# Fitting a minibinder around a tyrosine of cytidine deaminase

One tyrosine stood out at this site on a cytidine deaminase from Ascomycota: both the first and fourth helices of an 89-residue minibinder reached it, through side chains and backbone alike.

Target sequence: MASLTAEEIELLASKANAAKEAAYCPYSKFRVGAALLTQSGEFFTGANVENASYPVGTCAERVAFGTAVVAGHRRFKAIAVATDIKPPASPCGMCRQFMSEFTTRSFPVYMYDKEMNCSIISMGELLPNSFGPEDFEH

Starting binder: GRSFLDELMDEIMRRFGYEIDYYYYDELRRLFEDFYYNYPRYSFEDILDRLVRFLKRQYGDFFGYHEYAMARFMAYAFLEFLDDWRRRR

Co-folded model of the target and the binder:
């Protein structure tokens, strides 16, 4: 089991921050970028895609995970999320549940504010009593 | 005649209805009424902060980036709608 290296953490931060530029957020003007690191060492990015009917929009985390899963990945090391606010805000409930499908309780979520100050939280802390399919061994 | 608030709330519910628990409809309407009578004394940030606090009550511990962006969208929608309303009179 490989742990995150300093280089991997730095790449997650820079890629998440850069991914904000791809956001489609004309309604909120609030950019969110995400970078997801697979177990095999590949990075997938995402950014929020808003819709005029707000519930139809897609969060940055779900874009990143969706892309990686469709590309065939099932095991992940970490995700970083970057926004333009301070202090960093947490993923929403839907994104927490979505991510929990593909992650362990120890999976780290790196949250960066506009000054790139970092707060780290595990999936187990974000969703402490989640009951998913029998995938806790993945 | 329909009031500013009646028309605003119709638009808000068209854009956000699936995200707003109907239990909170009257509270949200009163909040926009407060904005209407106090803008421009309230800044954009004052309006945003009040909307964030409202959504935090509805979403609790699950309040996150999606709901923050929703508050920003609501704030911009209110200001745009108010500006259009005042210019068309």
């Amino acid at each position: 089991m490989a742990s995150l290296t300093a280089e991997e953490i730095e790449l997650l931060a820079s890629k998440a921050n850069a991914a904000k530029e791809a956001a489609y957020c004309p309604y909120s003007k609030f950019r969110v970028g995400a970078a997801l690191l697979t177990q095999s060492g590949e990075f997938f990015t995402g950014a929020n895609v808003e819709n005029a009917s707000y519930p139809v929009g897609t969060c940055a985390e779900r874009v990143a995970f969706g892309t990686a899963v469709v590309a065939g990945h099932r095991r992940f090391k970490a995700i970083a999320v970057a926004t333009d606010i301070k202090p960093p805000a947490s993923p929403c409930g839907m994104c927490r549940q979505f991510m929990s499908e593909f992650t362990t309780r120890s999976f780290p979520v790196y949250m960066y504010d506009k000054e790139m100050n970092c707060s780290i939280i595990s999936m187990g802390e974000l969703l402490p009593n989640s009951f998913g399919p029998e995938d806790f061994e993945h | 005649g329909r009031s500013f608030l009646d028309e605003l709330m119709d638009e808000i519910m068209r854009r956000f209805g699936y995200e707003i628990d109907y239990y909170y409809y009257d509270e949200l309407r009163r909040l926009f009424e407060d904005f209407y009578y106090n803008y421009p004394r309230y800044s954009f940030e004052d309006i945003l902060d009040r909307l964030v606090r409202f959504l935090k009550r509805q979403y609790g511990d699950f309040f996150g980036y999606h709901e923050y962006a929703m508050a920003r969208f609501m704030a911009y929608a209110f200001l745009e709608f108010l500006d259009d309303w005042r210019r068309r009179r």

That residue was target Tyr54. The binder's helix 4 also lay along the target loop from Tyr27 to Phe30, while the loop preceding that helix met target Gly93 and Arg96. All structures and outcomes here were computed by a predictive model, and none was tested in the laboratory. Each trial made substitutions in the parent, the best binder up to that point, which was replaced only when a variant surpassed it.

## 1. p.Asp61Glu + p.Tyr76Trp

The pair p.Asp61Glu + p.Tyr76Trp was predicted to diminish binding. The backbone of binder loop residue Asp61 had hydrogen-bonded to target Arg96, and Tyr76 in helix 4 had rested on target Ser28 and Lys29. Both substitutions added bulk, but the variant could not be placed reliably, leaving the cause open.

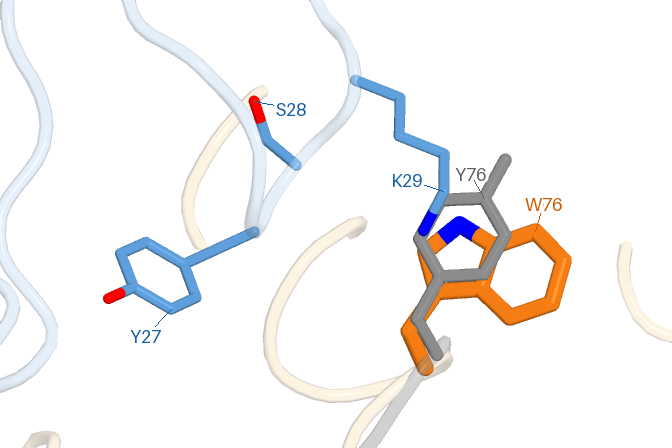
The p.Tyr76Trp substitution, old side chain gray and new orange, with target Tyr27, Ser28 and Lys29 in blue. The close-ups each come from a single predicted structure, whose polar contacts are dashed; the text goes by what most predictions agree on, which may be fewer bonds.

## 2. p.Phe73Tyr

Alone, p.Phe73Tyr was predicted to boost binding, and the variant became the parent. This helix 4 ring stayed against target Tyr27 and Tyr54, and now also touched target Ala52 and hydrogen-bonded to its backbone. Tyrosine is phenylalanine plus a hydroxyl, so the gain probably came from adding a polar bond while preserving the aromatic fit.

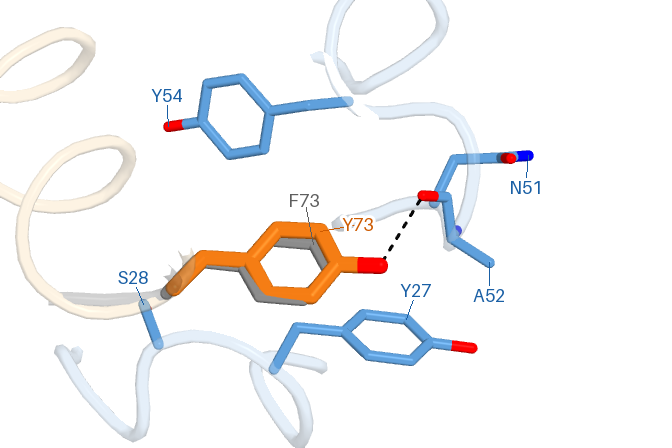
The p.Phe73Tyr substitution beside target Tyr27, Ala52 and Tyr54.

## 3. p.Phe62Asp + p.Phe63Tyr + p.Tyr73Phe

Together, p.Phe62Asp + p.Phe63Tyr + p.Tyr73Phe were predicted to diminish binding. In the binder's loop, Asp62 kept target Gly93 but gave up Arg96 and Leu127, while Tyr63 gained a backbone hydrogen bond to target Arg96. Binder Phe73 lost the bond to target Ala52. That reversal probably contributed, obscuring the effect of the loop changes.

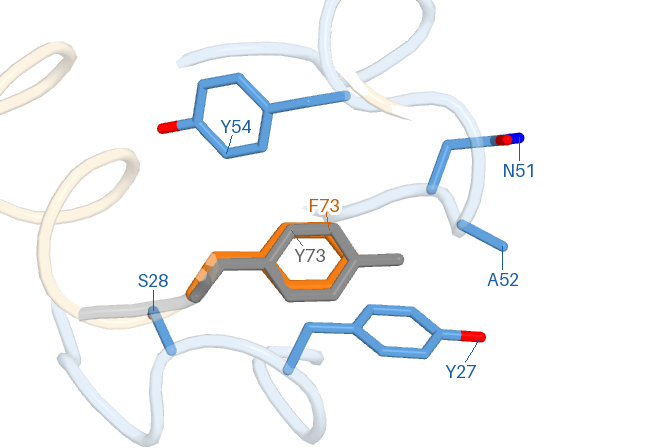
The p.Tyr73Phe substitution with target Tyr27, Ser28, Ala52 and Tyr54.

## 4. p.Phe62Val + p.Met70Leu

With p.Phe62Val + p.Met70Leu, predicted binding diminished. Leu70 in helix 4 met target Tyr54 much as methionine had. Binder Val62 still touched target Gly93, but lost its backbone hydrogen bond there and its reach to target Arg96 and Leu127. The contacts pointed toward the loop, though neither substitution was isolated.

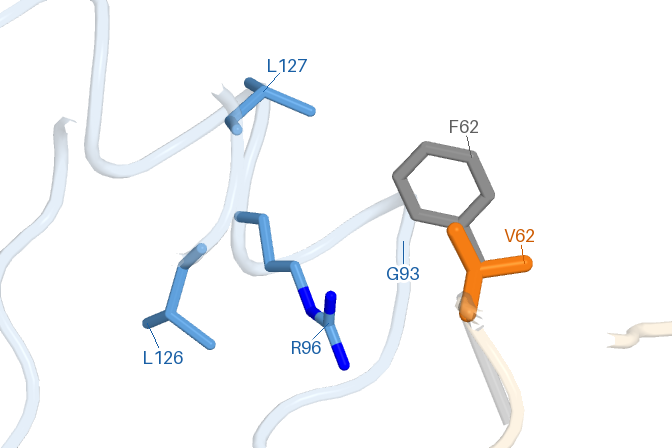
The p.Phe62Val substitution near target Gly93, Arg96 and Leu127.

## 5. p.Glu19Asp + p.Tyr73Phe

Combining p.Glu19Asp + p.Tyr73Phe was predicted to diminish binding. The shorter acid at binder loop position 19 retained target Pro55 but fell short of Tyr54. Binder Phe73 again lacked the hydrogen bond to target Ala52, which could have explained the decline by itself.

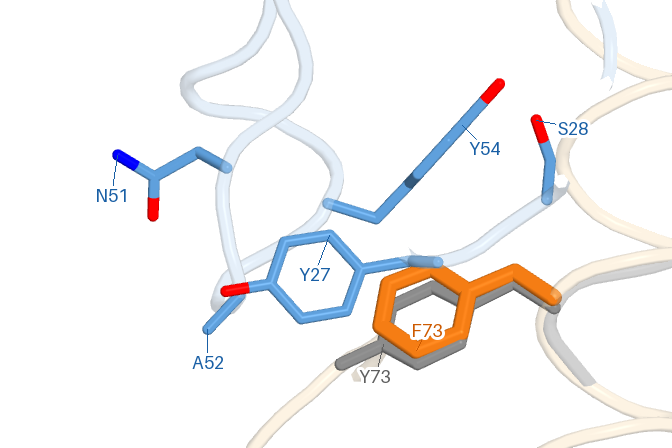
The p.Tyr73Phe substitution among target Tyr27, Asn51, Ala52 and Tyr54.

## 6. p.Phe16Asn + p.Phe62Leu + p.Phe63Tyr

The set p.Phe16Asn + p.Phe62Leu + p.Phe63Tyr was predicted to diminish binding sharply. Phe16 in helix 1 had leaned on target Tyr54, whereas asparagine only grazed target Pro55. Binder Leu62 held no lasting contact, and Tyr63 merely brushed target Cys92. Loosening separate parts of the interface at once may have made the loss so large.

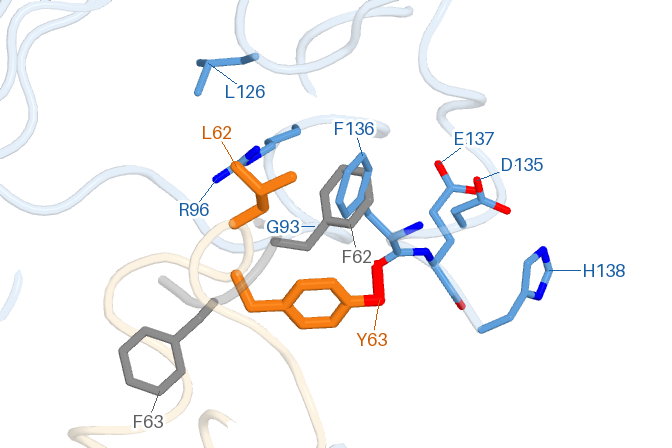
The p.Phe62Leu + p.Phe63Tyr substitutions with target Gly93, Arg96 and Leu126.

## 7. p.Arg15Tyr + p.Phe63Thr

After p.Arg15Tyr + p.Phe63Thr, predicted binding was greatly diminished. Arg15 in helix 1 had bonded to target Tyr54 backbone to backbone, and binder Phe63 had only skimmed target Arg96. No dependable arrangement emerged for the variant, and the old contacts did not explain why.

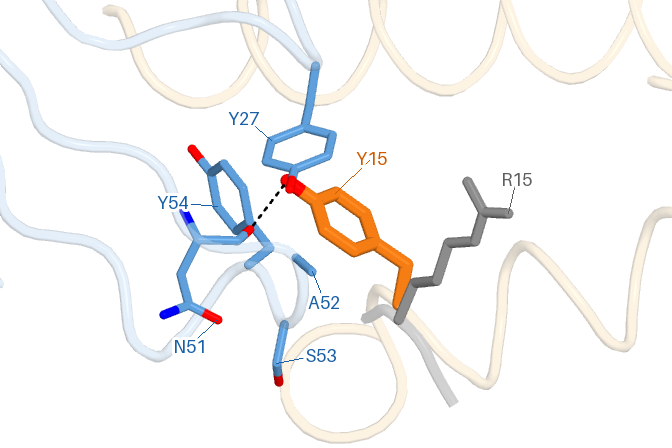
The p.Arg15Tyr substitution near target Ala52, Ser53 and Tyr54.

## 8. p.Arg15Ala

By itself, p.Arg15Ala was predicted to leave binding about unchanged, so the parent stayed. Binder Ala15 preserved the backbone hydrogen bond with target Tyr54. Such a bond uses no side-chain atoms, which suggested that arginine's length and charge contributed little here.

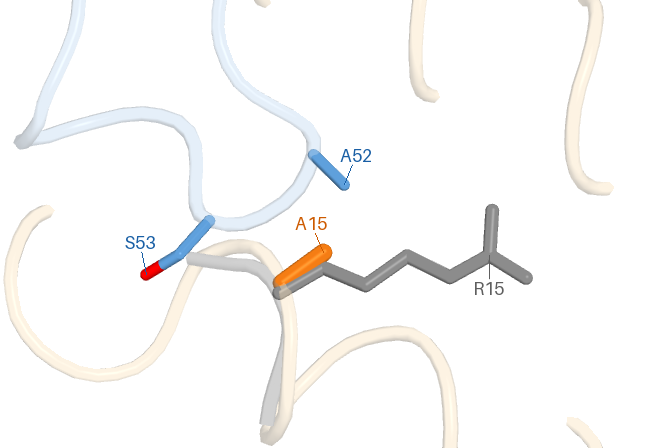
The p.Arg15Ala substitution beside target Ala52 and Ser53.

## 9. p.Glu19Tyr + p.Phe62Tyr + p.His66Arg

Introducing p.Glu19Tyr + p.Phe62Tyr + p.His66Arg was predicted to diminish binding. Binder Tyr19 reached target Met94, and Arg66 in helix 4 added hydrogen bonds to the backbone of target Tyr54, Pro55 and Gly57. However, it sat near the likewise positive target Arg62. Binder Tyr62 also lost target Arg96, and binder Met70 its bond to Tyr54. The losses apparently outweighed the gains, with no single cause established.

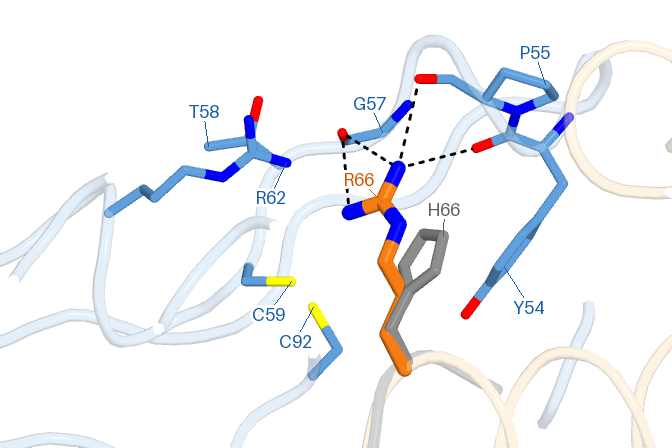
The p.His66Arg substitution with target Tyr54, Pro55, Gly57 and Arg62.

## 10. p.Ile47Tyr + p.Asp61Leu

The pair p.Ile47Tyr + p.Asp61Leu was predicted to boost binding, and both entered the parent. Position 47 in helix 3 had no persistent target contact before or after, and binder Leu61 kept the backbone hydrogen bond to target Arg96. The contacts did not explain the gain, although an effect on the binder's own fold was possible.

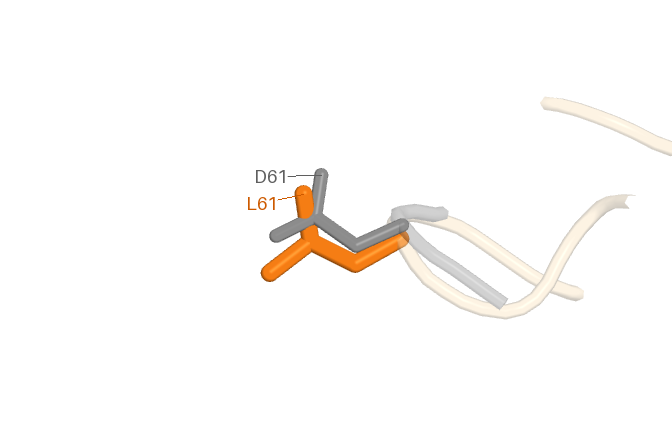
The p.Asp61Leu substitution, with no target residue near enough to draw.

## 11. p.Tyr65Leu + p.Tyr73Glu + p.Tyr76Arg

In helix 4, p.Tyr65Leu + p.Tyr73Glu + p.Tyr76Arg were predicted to diminish binding severely. Binder Tyr65 had nestled among target Phe30, Val32 and Val81, while the other tyrosines covered target Tyr27 through Lys29, Ala52 and Tyr54. The variant found no convincing position, plausibly because so much aromatic surface vanished together.

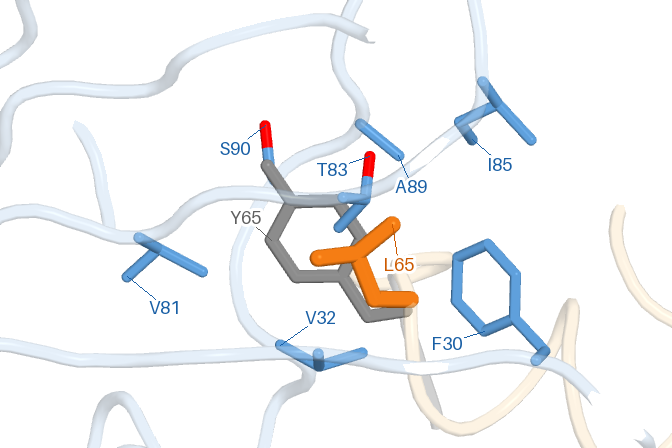
The p.Tyr65Leu substitution, overlaid on the parent's pose, with target Phe30, Val32 and Val81.

## 12. p.Arg14Asn + p.Tyr65Met + p.His66Leu

With p.Arg14Asn + p.Tyr65Met + p.His66Leu, predicted binding diminished steeply. Arg14 in helix 1 had scarcely met target Ser53, but binder Tyr65 had occupied the pocket by target Val32, and His66 had lain against target Tyr54, Cys59 and Cys92. Losing those rings seemed the likelier cause, though the new complex was too uncertain to interpret.

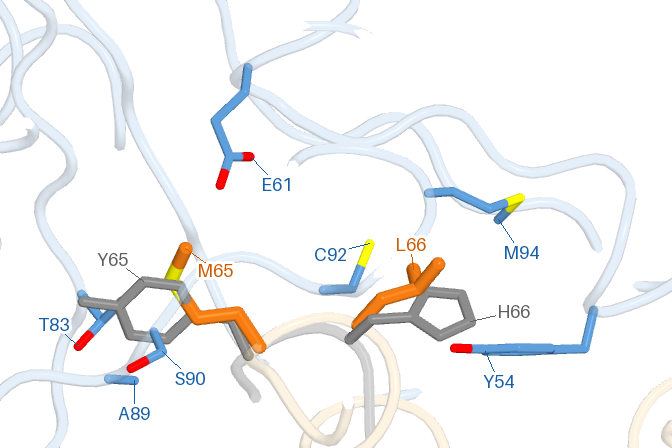
The p.Tyr65Met + p.His66Leu substitutions near target Tyr54, Ser90 and Cys92.

## 13. p.Arg72Ser + p.Tyr76Ser

Making p.Arg72Ser + p.Tyr76Ser was predicted to diminish binding greatly. These helix 4 residues had covered target Ser28, Lys29 and Phe30, with the arginine hydrogen-bonded to the Ser28 backbone. Serines were probably too short to span the gap, although no trustworthy placement was available to confirm it.

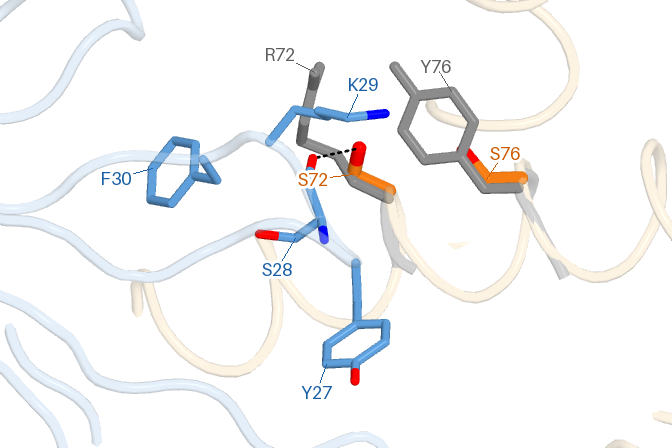
The p.Arg72Ser + p.Tyr76Ser substitutions along target Tyr27 through Phe30.

## 14. p.Arg15Met + p.Glu19Phe

For p.Arg15Met + p.Glu19Phe, the prediction was strongly diminished binding. Binder Arg15 had bonded to the target Tyr54 backbone, and Glu19 had touched target Tyr54 and Pro55; the variant's contacts were unresolved. Alanine's tolerance at position 15 cast some suspicion on Phe19, but did not clear the bulkier methionine.

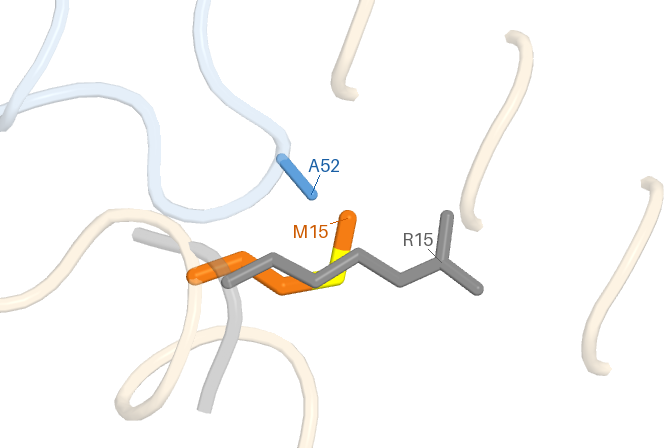
The p.Arg15Met substitution beside target Ala52.

## 15. p.Tyr68Lys + p.Ala69Met

The neighbouring substitutions p.Tyr68Lys + p.Ala69Met were predicted to diminish binding markedly. Both helix 4 positions had pressed against target Phe30, with Tyr68 also meeting target Ile85. The variant could not be positioned with confidence. Lysine may have suited this nonpolar patch poorly, or methionine may have overfilled alanine's space.

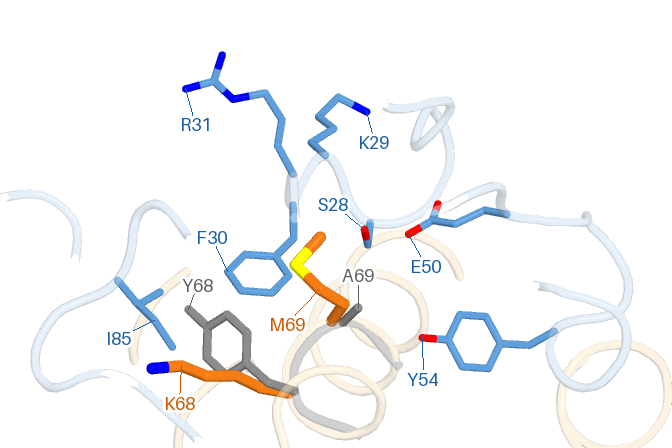
The p.Tyr68Lys + p.Ala69Met substitutions, overlaid on the parent's pose, with target Phe30, Tyr54 and Ile85.

## 16. p.His66Ser + p.Met70Tyr

Together, p.His66Ser + p.Met70Tyr were predicted to diminish binding heavily. Binder Ser66 retained target Cys92 and its backbone bond to target Tyr54, but no longer lay against Tyr54 or Cys59. Binder Tyr70 touched Tyr54 without the earlier hydrogen bond. Contacts with target Pro55, Arg96 and Ala52 also thinned elsewhere, suggesting a wider disturbance.

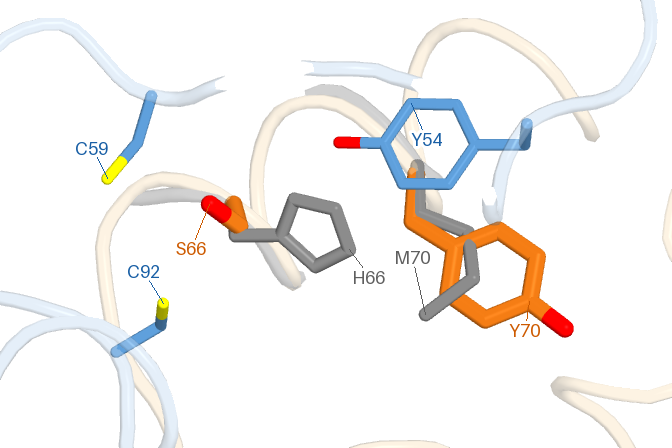
The p.His66Ser + p.Met70Tyr substitutions with target Tyr54, Cys59 and Cys92.

## 17. p.Tyr65Trp + p.Tyr73Asn

Following p.Tyr65Trp + p.Tyr73Asn, predicted binding diminished sharply. Binder Trp65 hydrogen-bonded to target Glu61 but left target Val81, Thr83 and Ala89. Binder Asn73 lost target Ala52 and Tyr54. The larger ring apparently sat differently in the pocket while asparagine reached too little, and either could have been costly.

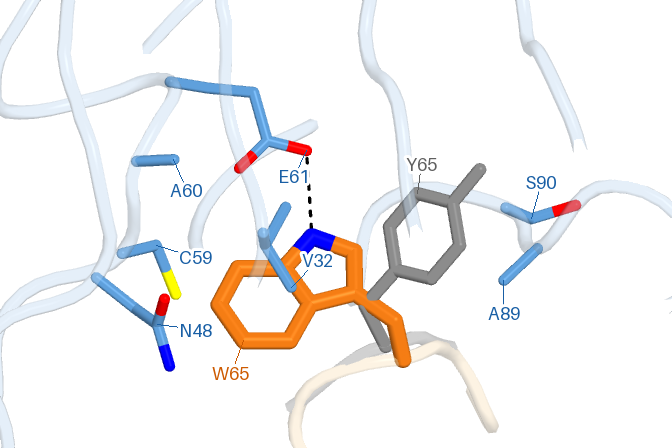
The p.Tyr65Trp substitution among target Val32, Asn48, Cys59 and Glu61.

## 18. p.Phe62Asp + p.Phe63Tyr + p.His66Arg

The set p.Phe62Asp + p.Phe63Tyr + p.His66Arg was predicted to boost binding and was kept. Binder Asp62 held target Gly93 while releasing Arg96 and Leu127, and the Tyr63 backbone bonded to target Arg96. Binder Arg66 preserved histidine's contacts and added target Met94, despite the nearby positive charge of target Arg62. These substitutions had appeared in unsuccessful combinations in trials 3 and 9, so the accompanying changes probably mattered.

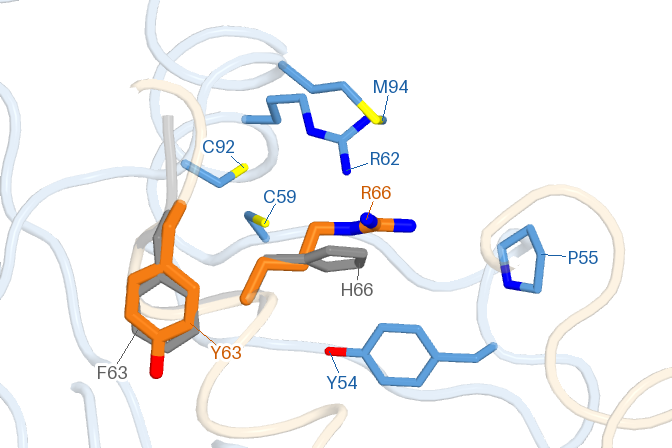
The p.Phe63Tyr + p.His66Arg substitutions with target Tyr54, Arg62, Cys92 and Met94.

## What the predictions favored

The best design came from trial 18: GRSFLDELMDEIMRRFGYEIDYYYYDELRRLFEDFYYNYPRYSFEDYLDRLVRFLKRQYGLDYGYREYAMARYMAYAFLEFLDDWRRRR

It carried p.Ile47Tyr + p.Asp61Leu + p.Phe62Asp + p.Phe63Tyr + p.His66Arg + p.Phe73Tyr. Together these were predicted to boost binding greatly over the start, with a confidently modelled interface.

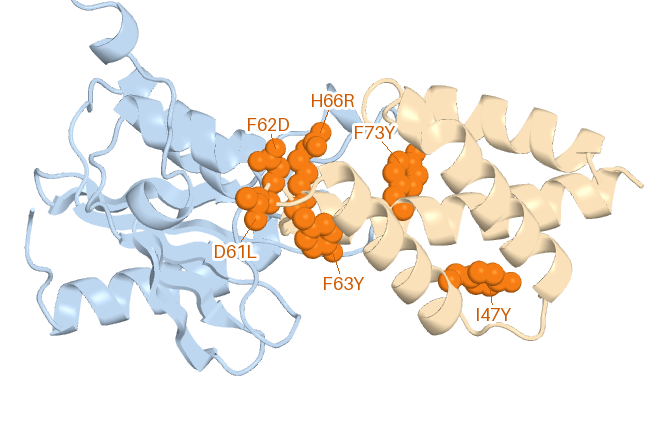
The final complex, target pale blue and binder pale orange, with side chains that differ from the start as orange spheres.

The predictions favored an interface carried by an aromatic-rich helix 4. The clearest preference was tyrosine at binder position 73, pairing a ring against target Tyr27 and Tyr54 with a bond to the Ala52 backbone. Evidence from combined substitutions supported keeping binder Tyr65 in its largely nonpolar pocket, Tyr68 and small Ala69 on target Phe30, long Arg72 and Tyr76 along target Ser28 and Lys29, and Phe16, Glu19 and Met70 around target Tyr54.

Binder position 66 suited histidine or, alongside Asp62 and Tyr63, arginine. The favored loop at positions 61 to 63 bonded through its backbone to target Gly93 and Arg96 and needed no ring at 62. Binder Tyr47 and Leu61 were favored as a pair, and position 15 tolerated alanine.

The predictions disfavored combinations that stripped rings from helix 4, shortened its long side chains, or put aromatic residues at binder positions 15 or 19. New hydrogen bonds were no assurance of better predicted binding when established contacts were lost along the way.